# A nanobody against the Acetobacter CI repressor

The nanobody covered a largely helical surface of the CI repressor from Acetobacter, where a hydrophobic patch of leucine and phenylalanine lay among charged side chains. Every structure described here, and every rise, fall or tie in rank, was a computational estimate rather than a measurement.

Target sequence: MKTVHEIIAEMGGTRKAARLLSLPPSTVQSWKAKGRIPAERVLEIEAASGIDRACLRPDLFGDEQKVNEGIAA

Starting nanobody: EVQLVESGGGLVQAGGSLRLFCAASGFTIIGAWIAWLRQAPGKRREWVALILSDGGTTYADSVKDRFTISRDNAKNTVSLQMNSLKPEDTAIYFCARDDDDGTLLWGQGTQVTVSS

A model of the two together, with the target as the first chain:
């Protein structure tokens, strides 16, 4: 599972992610501040980043309790 | 004030059909997505179906080809047509939306019980 900050960094940062999604940078910045991806953007972000929708919004698409399993070093 | 109210639940035999409704107030569903979620007894809430602002739809694998989500902009409602119901579809069904700041809002839910 990845944090919102990691997701946005993989997309090339806040301004690039906003450009790829056709959104204002302030909107993308608000996702980072809240730590949540809007559900309507999840499929676009999944396609752009390869990160599974269940990891992007486990409260909506997945099993929230299982998403904090360890990350391999 | 933004509200979502689910209705249309009930008791049905396996193989039967039900249609659920999600009535929105305090906002228009035009330009917004709406999802259906469900929670079975003792289980976590899971996603069922999603309709995007442009009308695109996506379904969980477990309900694909059996459930259809649709939007009625004139009535400001979203509906979920559920066909070929199975006992494992038994759950409280919630409709939900997200706004630009990522906060998930949902209603009180409507109970669907599928007997074998």
């Amino acid at each position: 599972m990845k944090t919102v900050h990691e997701i946005i960094a993989e997309m090339g940062g806040t301004r690039k992610a906003a450009r790829l999604l056709s959104l204002p940078p302030s909107t993308v910045q608000s996702w980072k501040a809240k730590g949540r991806i809007p559900a309507e953007r999840v499929l676009e972000i999944e396609a752009a980043s390869g990160i599974d929708r269940a990891c992007l919004r486990p409260d909506l698409f997945g099993d929230e309790q299982k998403v904090n399993e360890g990350i391999a070093a | 004030e933004v509200q979502l109210v689910e209705s249309g639940g009930g008791l049905v035999q396996a193989g039967g059909s039900l249609r659920l409704f999600c009535a929105a107030s305090g906002f228009t569903i035009i330009g917004a997505w709406i999802a259906w979620l469900r929670q079975a007894p003792g289980k976590r809430r899971e996603w069922v179906a999603l309709i995007l602002s442009d009308g695109g739809t996506t379904y969980a694998d477990s309900v694909k080809d059996r459930f259809t989500i649709s939007r009625d902009n004139a009535k400001n409602t979203v509906s979920l047509q559920m066909n070929s119901l199975k006992p494992e579809d038994t759950a409280i069904y919630f409709c939900a939306r997200d706004d630009d700041d990522g906060t998930l809002l949902w209603g009180q839910g409507t109970q669907v019980t599928v007997s074998s």

Residues are numbered sequentially along each chain, not by an antibody scheme. At the start, binder W33 in CDR1 lay against target A39, E40 and L60, while binder W47 and L50 covered the patch at target L60 and F61. In CDR3, D98 formed a salt bridge with target R57, and L104 rested on target D59. Each round mutated the running best, which was replaced only when a variant ranked higher.

## CDR1 and the CDR3 loop

In round 1, W33Y/D100I ranked lower than the starting design. The variant could not be placed on the target with confidence. Binder D100 had made no steady contact, so the more polar tyrosine may have been a poor substitute for tryptophan against target A39 and L60, but the two mutations were not tested separately.

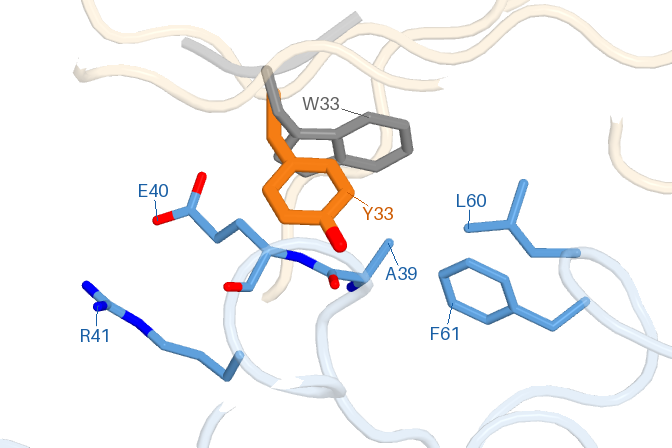
W33Y laid onto the earlier pose, with the old side chain in gray, the new one in orange, and target A39, E40, R41, L60 and F61 in blue. Dashes in these pictures mark polar contacts in a single prediction; some don't hold up in repeat predictions, and the text doesn't count them.

Round 2, D101E, left the rank about the same. The aspartate had only grazed target K34, and the longer glutamate found no lasting partner. The pose shifted and framework R44 reached target E64, to no evident benefit.

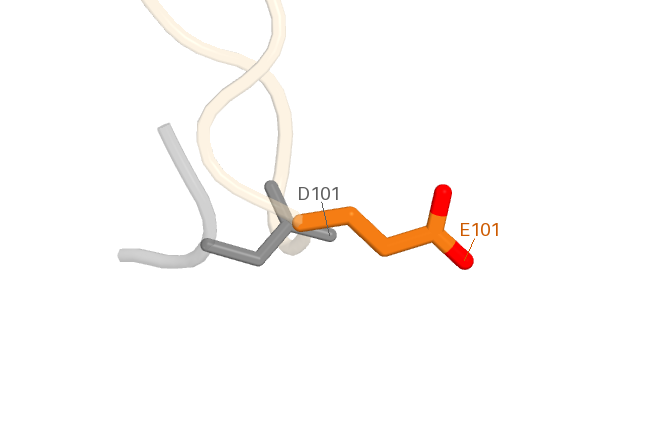
D101E, with the old binder laid onto the new pose and no target residue close enough to draw.

With L104Y in round 3, the design ranked lower. Leucine had packed against target D59, whereas the tyrosine variant had no reliable pose. A bulkier, more rigid ring may have fitted poorly there. The starting design remained the running best.

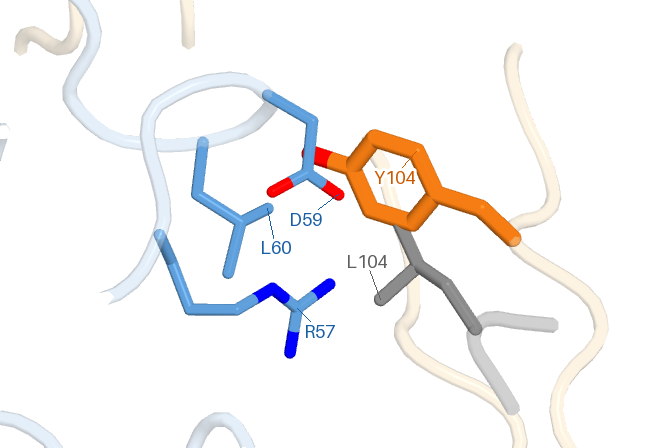
L104Y beside target R57, D59 and L60.

Round 4 introduced T58D/G102Y, which ranked higher and became the running best. In CDR2, T58 had barely reached target L43 and R53, and the aspartate now formed a salt bridge with that arginine. In CDR3, glycine had only brushed the target, while tyrosine spread across target W31, K34, R36, I37 and P38 and made a backbone hydrogen bond to target R57.

The pose shifted too, bringing binder L50 onto target L43 and adding backbone hydrogen bonds from binder S53 to target E40 and from binder D100 to target K34. Both charge pairing and burial of the ring plausibly helped, though neither mutation could take the credit alone.

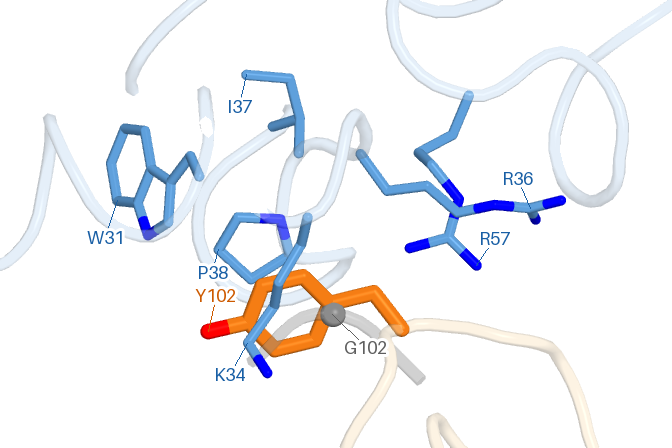
G102Y among target W31, K34, R36, I37, P38 and R57.

Y102M/T103W, in round 5, ranked about level with the running best and was not kept. Methionine retained only a faint touch on target R36, and binder D100 and D101 lost their bonds to target K34. However, tryptophan packed on target D59 and N68, where threonine had made little contact, and binder D98 and D99 engaged target R36. The gains and losses appeared to cancel.

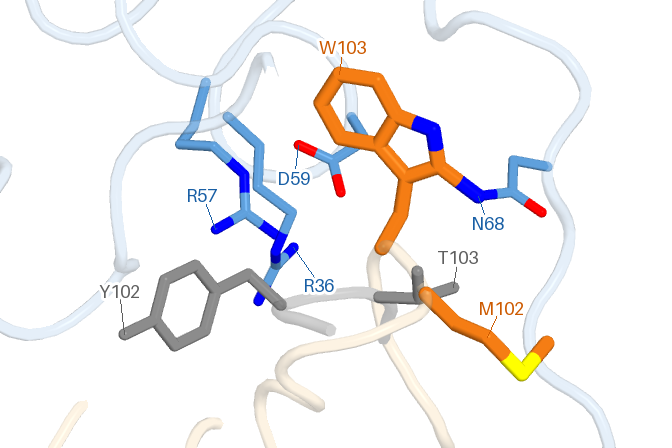
Y102M/T103W near target R36, R57, D59 and N68, with the old binder laid onto the new pose.

## The surface around target A39, L60 and F61

In round 6, W33F alone ranked higher and was carried forward. Phenylalanine kept the tryptophan's contacts with target A39, E40 and L60, and binder D98 now also packed against A39. The smaller ring, with no polar group to bury, may have let the surfaces settle together more closely.

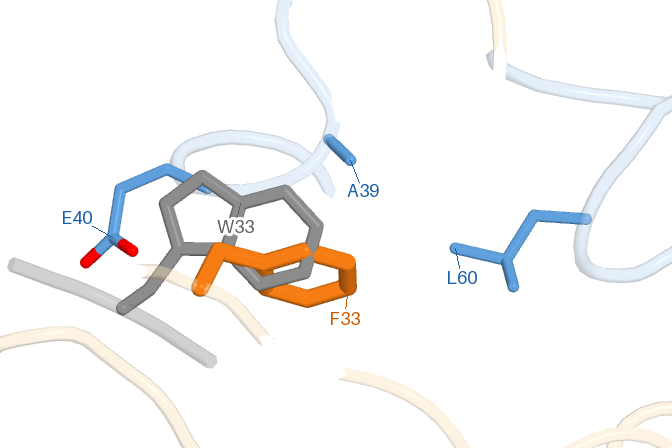
W33F against target A39, E40 and L60.

Round 7, F33D/L50V, ranked far lower. The original side chains had together covered target A39, E40, L43, L60 and F61, and the variant had no dependable pose. Aspartate was the likelier culprit, since it would put a negative charge beside target E40 and against nonpolar surface.

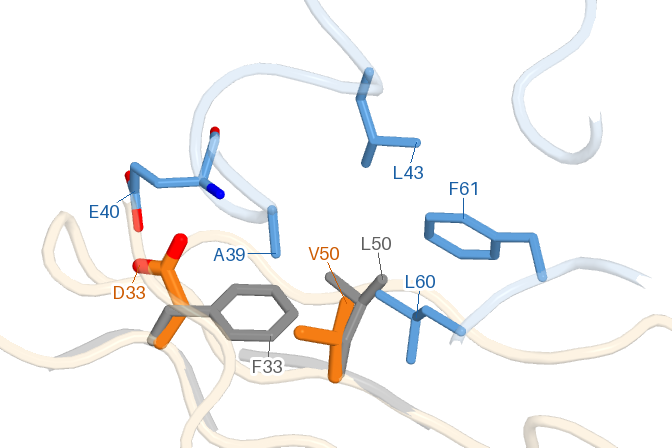
F33D/L50V laid onto the earlier pose, with target A39, E40, L43, L60 and F61.

F33L/L105V made little difference to the rank in round 8, so F33 stayed. Leucine at binder position 33 still packed on target A39 and E40, losing L60 but adding a backbone hydrogen bond to E40. Binder position 105 had no steady contact in either form. This suggested that an aromatic ring was not essential at position 33.

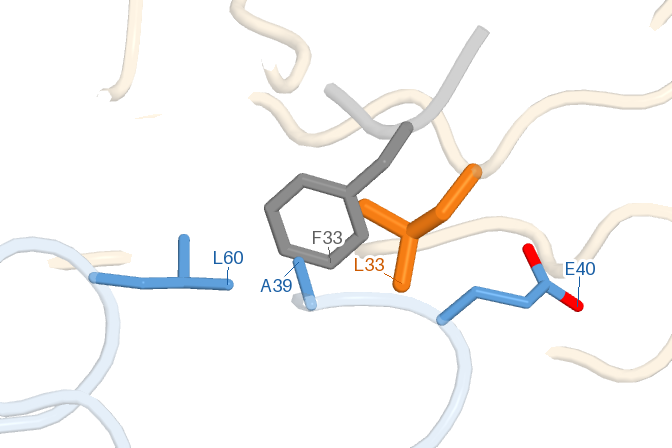
F33L beside target A39, E40 and L60.

Round 9 combined L52H/Y102M and ranked lower. Binder L52 had packed on target E40, which histidine scarcely reached. Methionine held on to target R36, I37 and P38 but gave up W31 and K34. The salt bridge from binder D58 to target R53 also disappeared, as did the packing of binder W47 on target L60 and binder L50 on target L43. Either mutation could have contributed to this wider loosening.

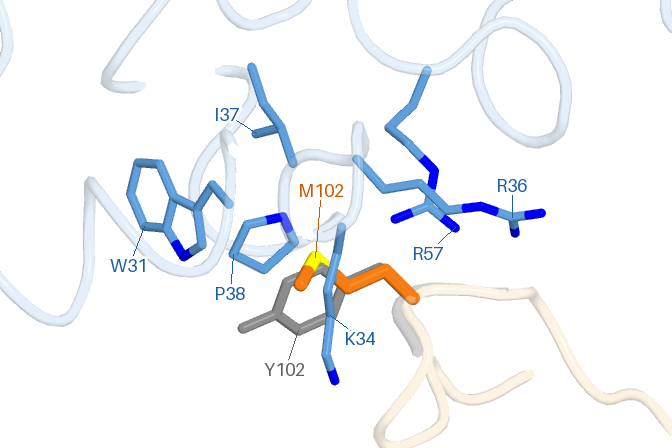
Y102M with target W31, K34, R36, I37, P38 and R57.

In round 10, L50V/T103I ranked higher and became the running best. Valine kept its contact with target F61 while letting go of L43. Isoleucine packed against target R36, which threonine had only skimmed, probably using the nonpolar stretch of the arginine side chain. New hydrogen bonds involving backbone joined binder R44 to target D63 and binder D101 to target R36. The gain could not be assigned to one mutation, but the tolerance of valine here pointed further toward F33D as the problem in round 7.

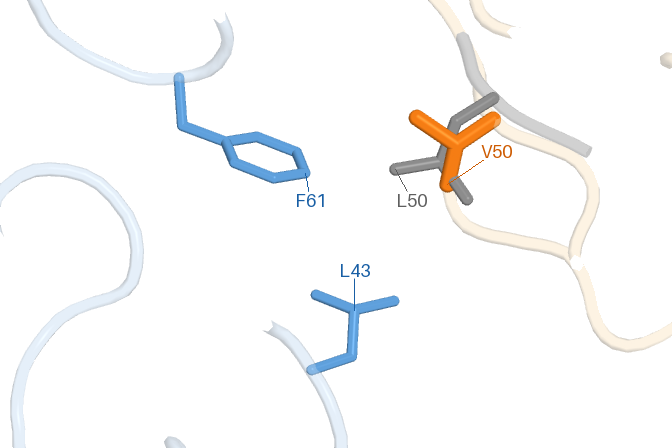
L50V near target L43 and F61.

## The rim and the contacts with target E40 and D59

I30R, in round 11, ranked about the same and was not adopted. Neither isoleucine nor arginine at this CDR1 position made steady contact with the target, so the added charge apparently had nothing to pair with.

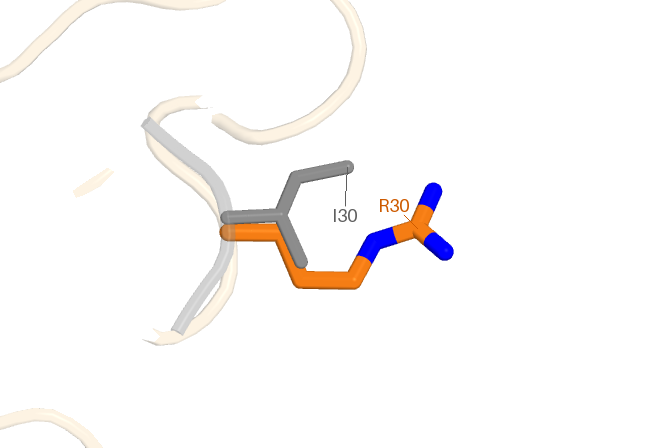
I30R, with no target residue near enough to be shown.

Round 12 tested S53R/L104Y, which ranked far lower. The binder's new arginine formed a salt bridge with target E40, replacing the serine's hydrogen bonds, while binder F33 lost its packing on that glutamate. Tyrosine kept the leucine's contact with target L60 but not D59. Hydrogen bonds to target D63 and K34 were also lost, although some contacts formed elsewhere. Since L104Y had already ranked lower alone, it probably contributed, and the new salt bridge did not rescue the pair.

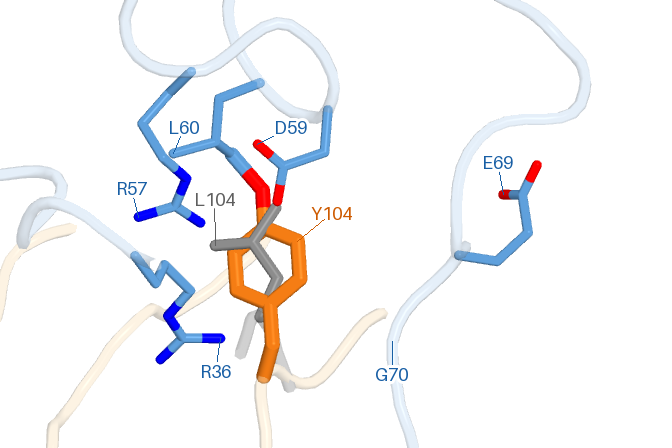
L104Y among target R36, R57, D59, L60, E69 and G70.

The rank held roughly steady with S53G/G56I in round 13, and the running best stood. Glycine preserved the backbone hydrogen bond to target E40 without the serine side chain, and isoleucine found no stable contact. Binder L52 gained target L43, but binder L37 lost target L60, and binder D54 came close to the like charge of E40. The serine hydroxyl seemed dispensable in this setting.

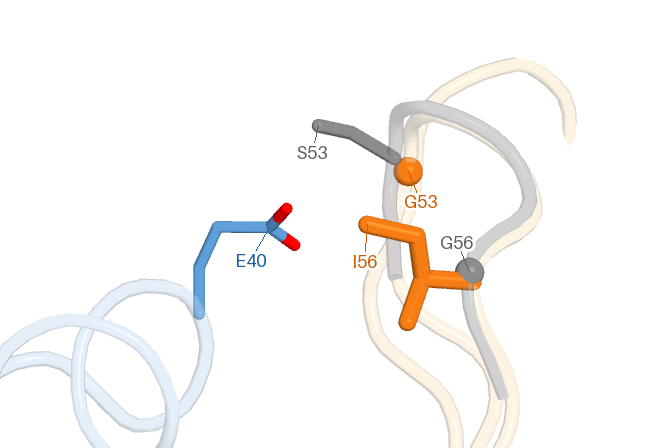
S53G/G56I with target E40.

S53G/Y102R ranked far lower in round 14. Glycine again kept the backbone bond to target E40, but arginine barely met target R36, where tyrosine had covered a broad patch. Binder D100 and D101 lost their hold on target K34, and binder F33 slipped off target E40, despite new bonds to R36 from CDR3. Because S53G had been tolerated in round 13, Y102R was the likelier cause, perhaps through repulsion from the positively charged target K34, R36 and R57.

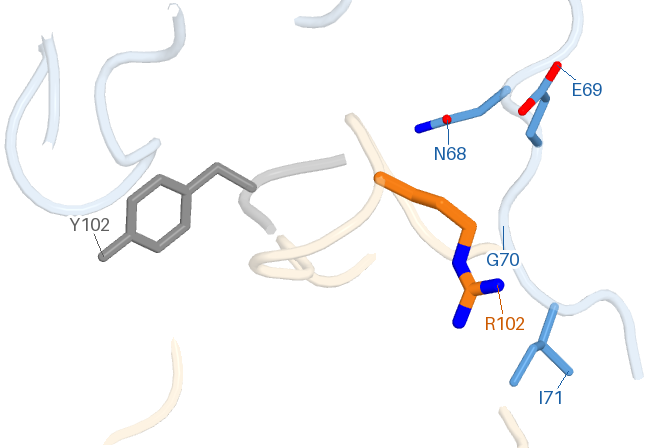
Y102R near target N68, E69, G70 and I71, with the old binder laid onto the new pose.

## CDR1 and the base of CDR3

Round 15, F33V/L104D, ranked far lower, and no trustworthy pose emerged. Valine may have been too short to replace phenylalanine against target A39, E40 and L60. Aspartate would have exchanged the leucine's packing on target D59 and L60 for a negative charge next to D59. Either change, or both, could have accounted for the drop.

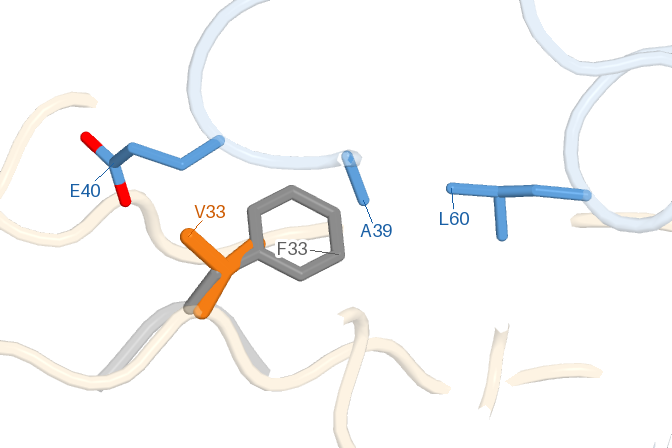
F33V laid onto the earlier pose, beside target A39, E40 and L60.

In round 16, I34M ranked on a par with the running best and was not kept. Neither side chain touched the target steadily, consistent with a position that usually points into the nanobody's core.

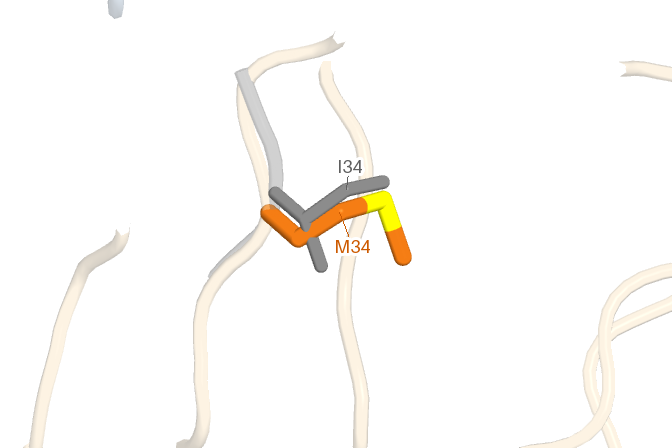
I34M, with no target residue within drawing range.

## The whole interface

The best design overall came from round 10 and carried W33F/L50V/T58D/G102Y/T103I. It ranked far higher than the start, and its interface was predicted with confidence.

Final nanobody: EVQLVESGGGLVQAGGSLRLFCAASGFTIIGAFIAWLRQAPGKRREWVAVILSDGGTDYADSVKDRFTISRDNAKNTVSLQMNSLKPEDTAIYFCARDDDDYILLWGQGTQVTVSS

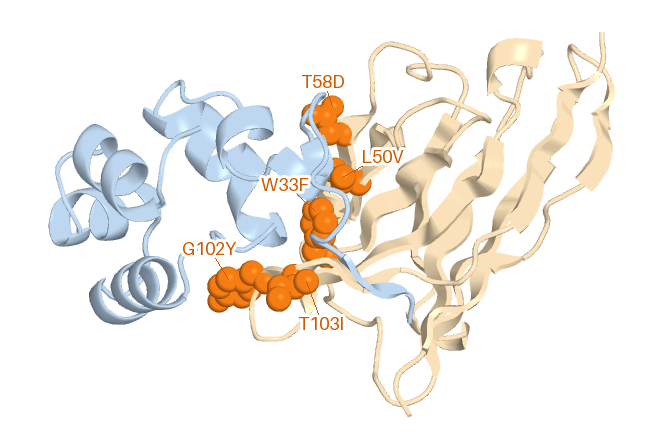
The final complex, with the target in pale blue, the binder in pale orange and the side chains that differ from the start as orange spheres.

The predictions favored hydrophobic cover over target A39, L60 and F61, supplied by binder F33, L37, W47, V50 and L104. At binder position 33, phenylalanine outranked tryptophan, and leucine appeared acceptable. They also favored tyrosine at binder position 102, lying across target W31, K34 and R36 to P38, with isoleucine at 103 against R36, although each arrived alongside another mutation. Around this packing, the acidic binder residues D58, D98 and D101 paired with target R53, R57 and K34 respectively, and a small residue at binder position 53 kept a backbone bond to target E40.

The predictions disfavored tyrosine at binder position 104. Judging from paired mutations only, they also argued against aspartate at 33 or 104, next to the target's acidic residues, valine or tyrosine at 33, and arginine at 102, facing the target's basic patch.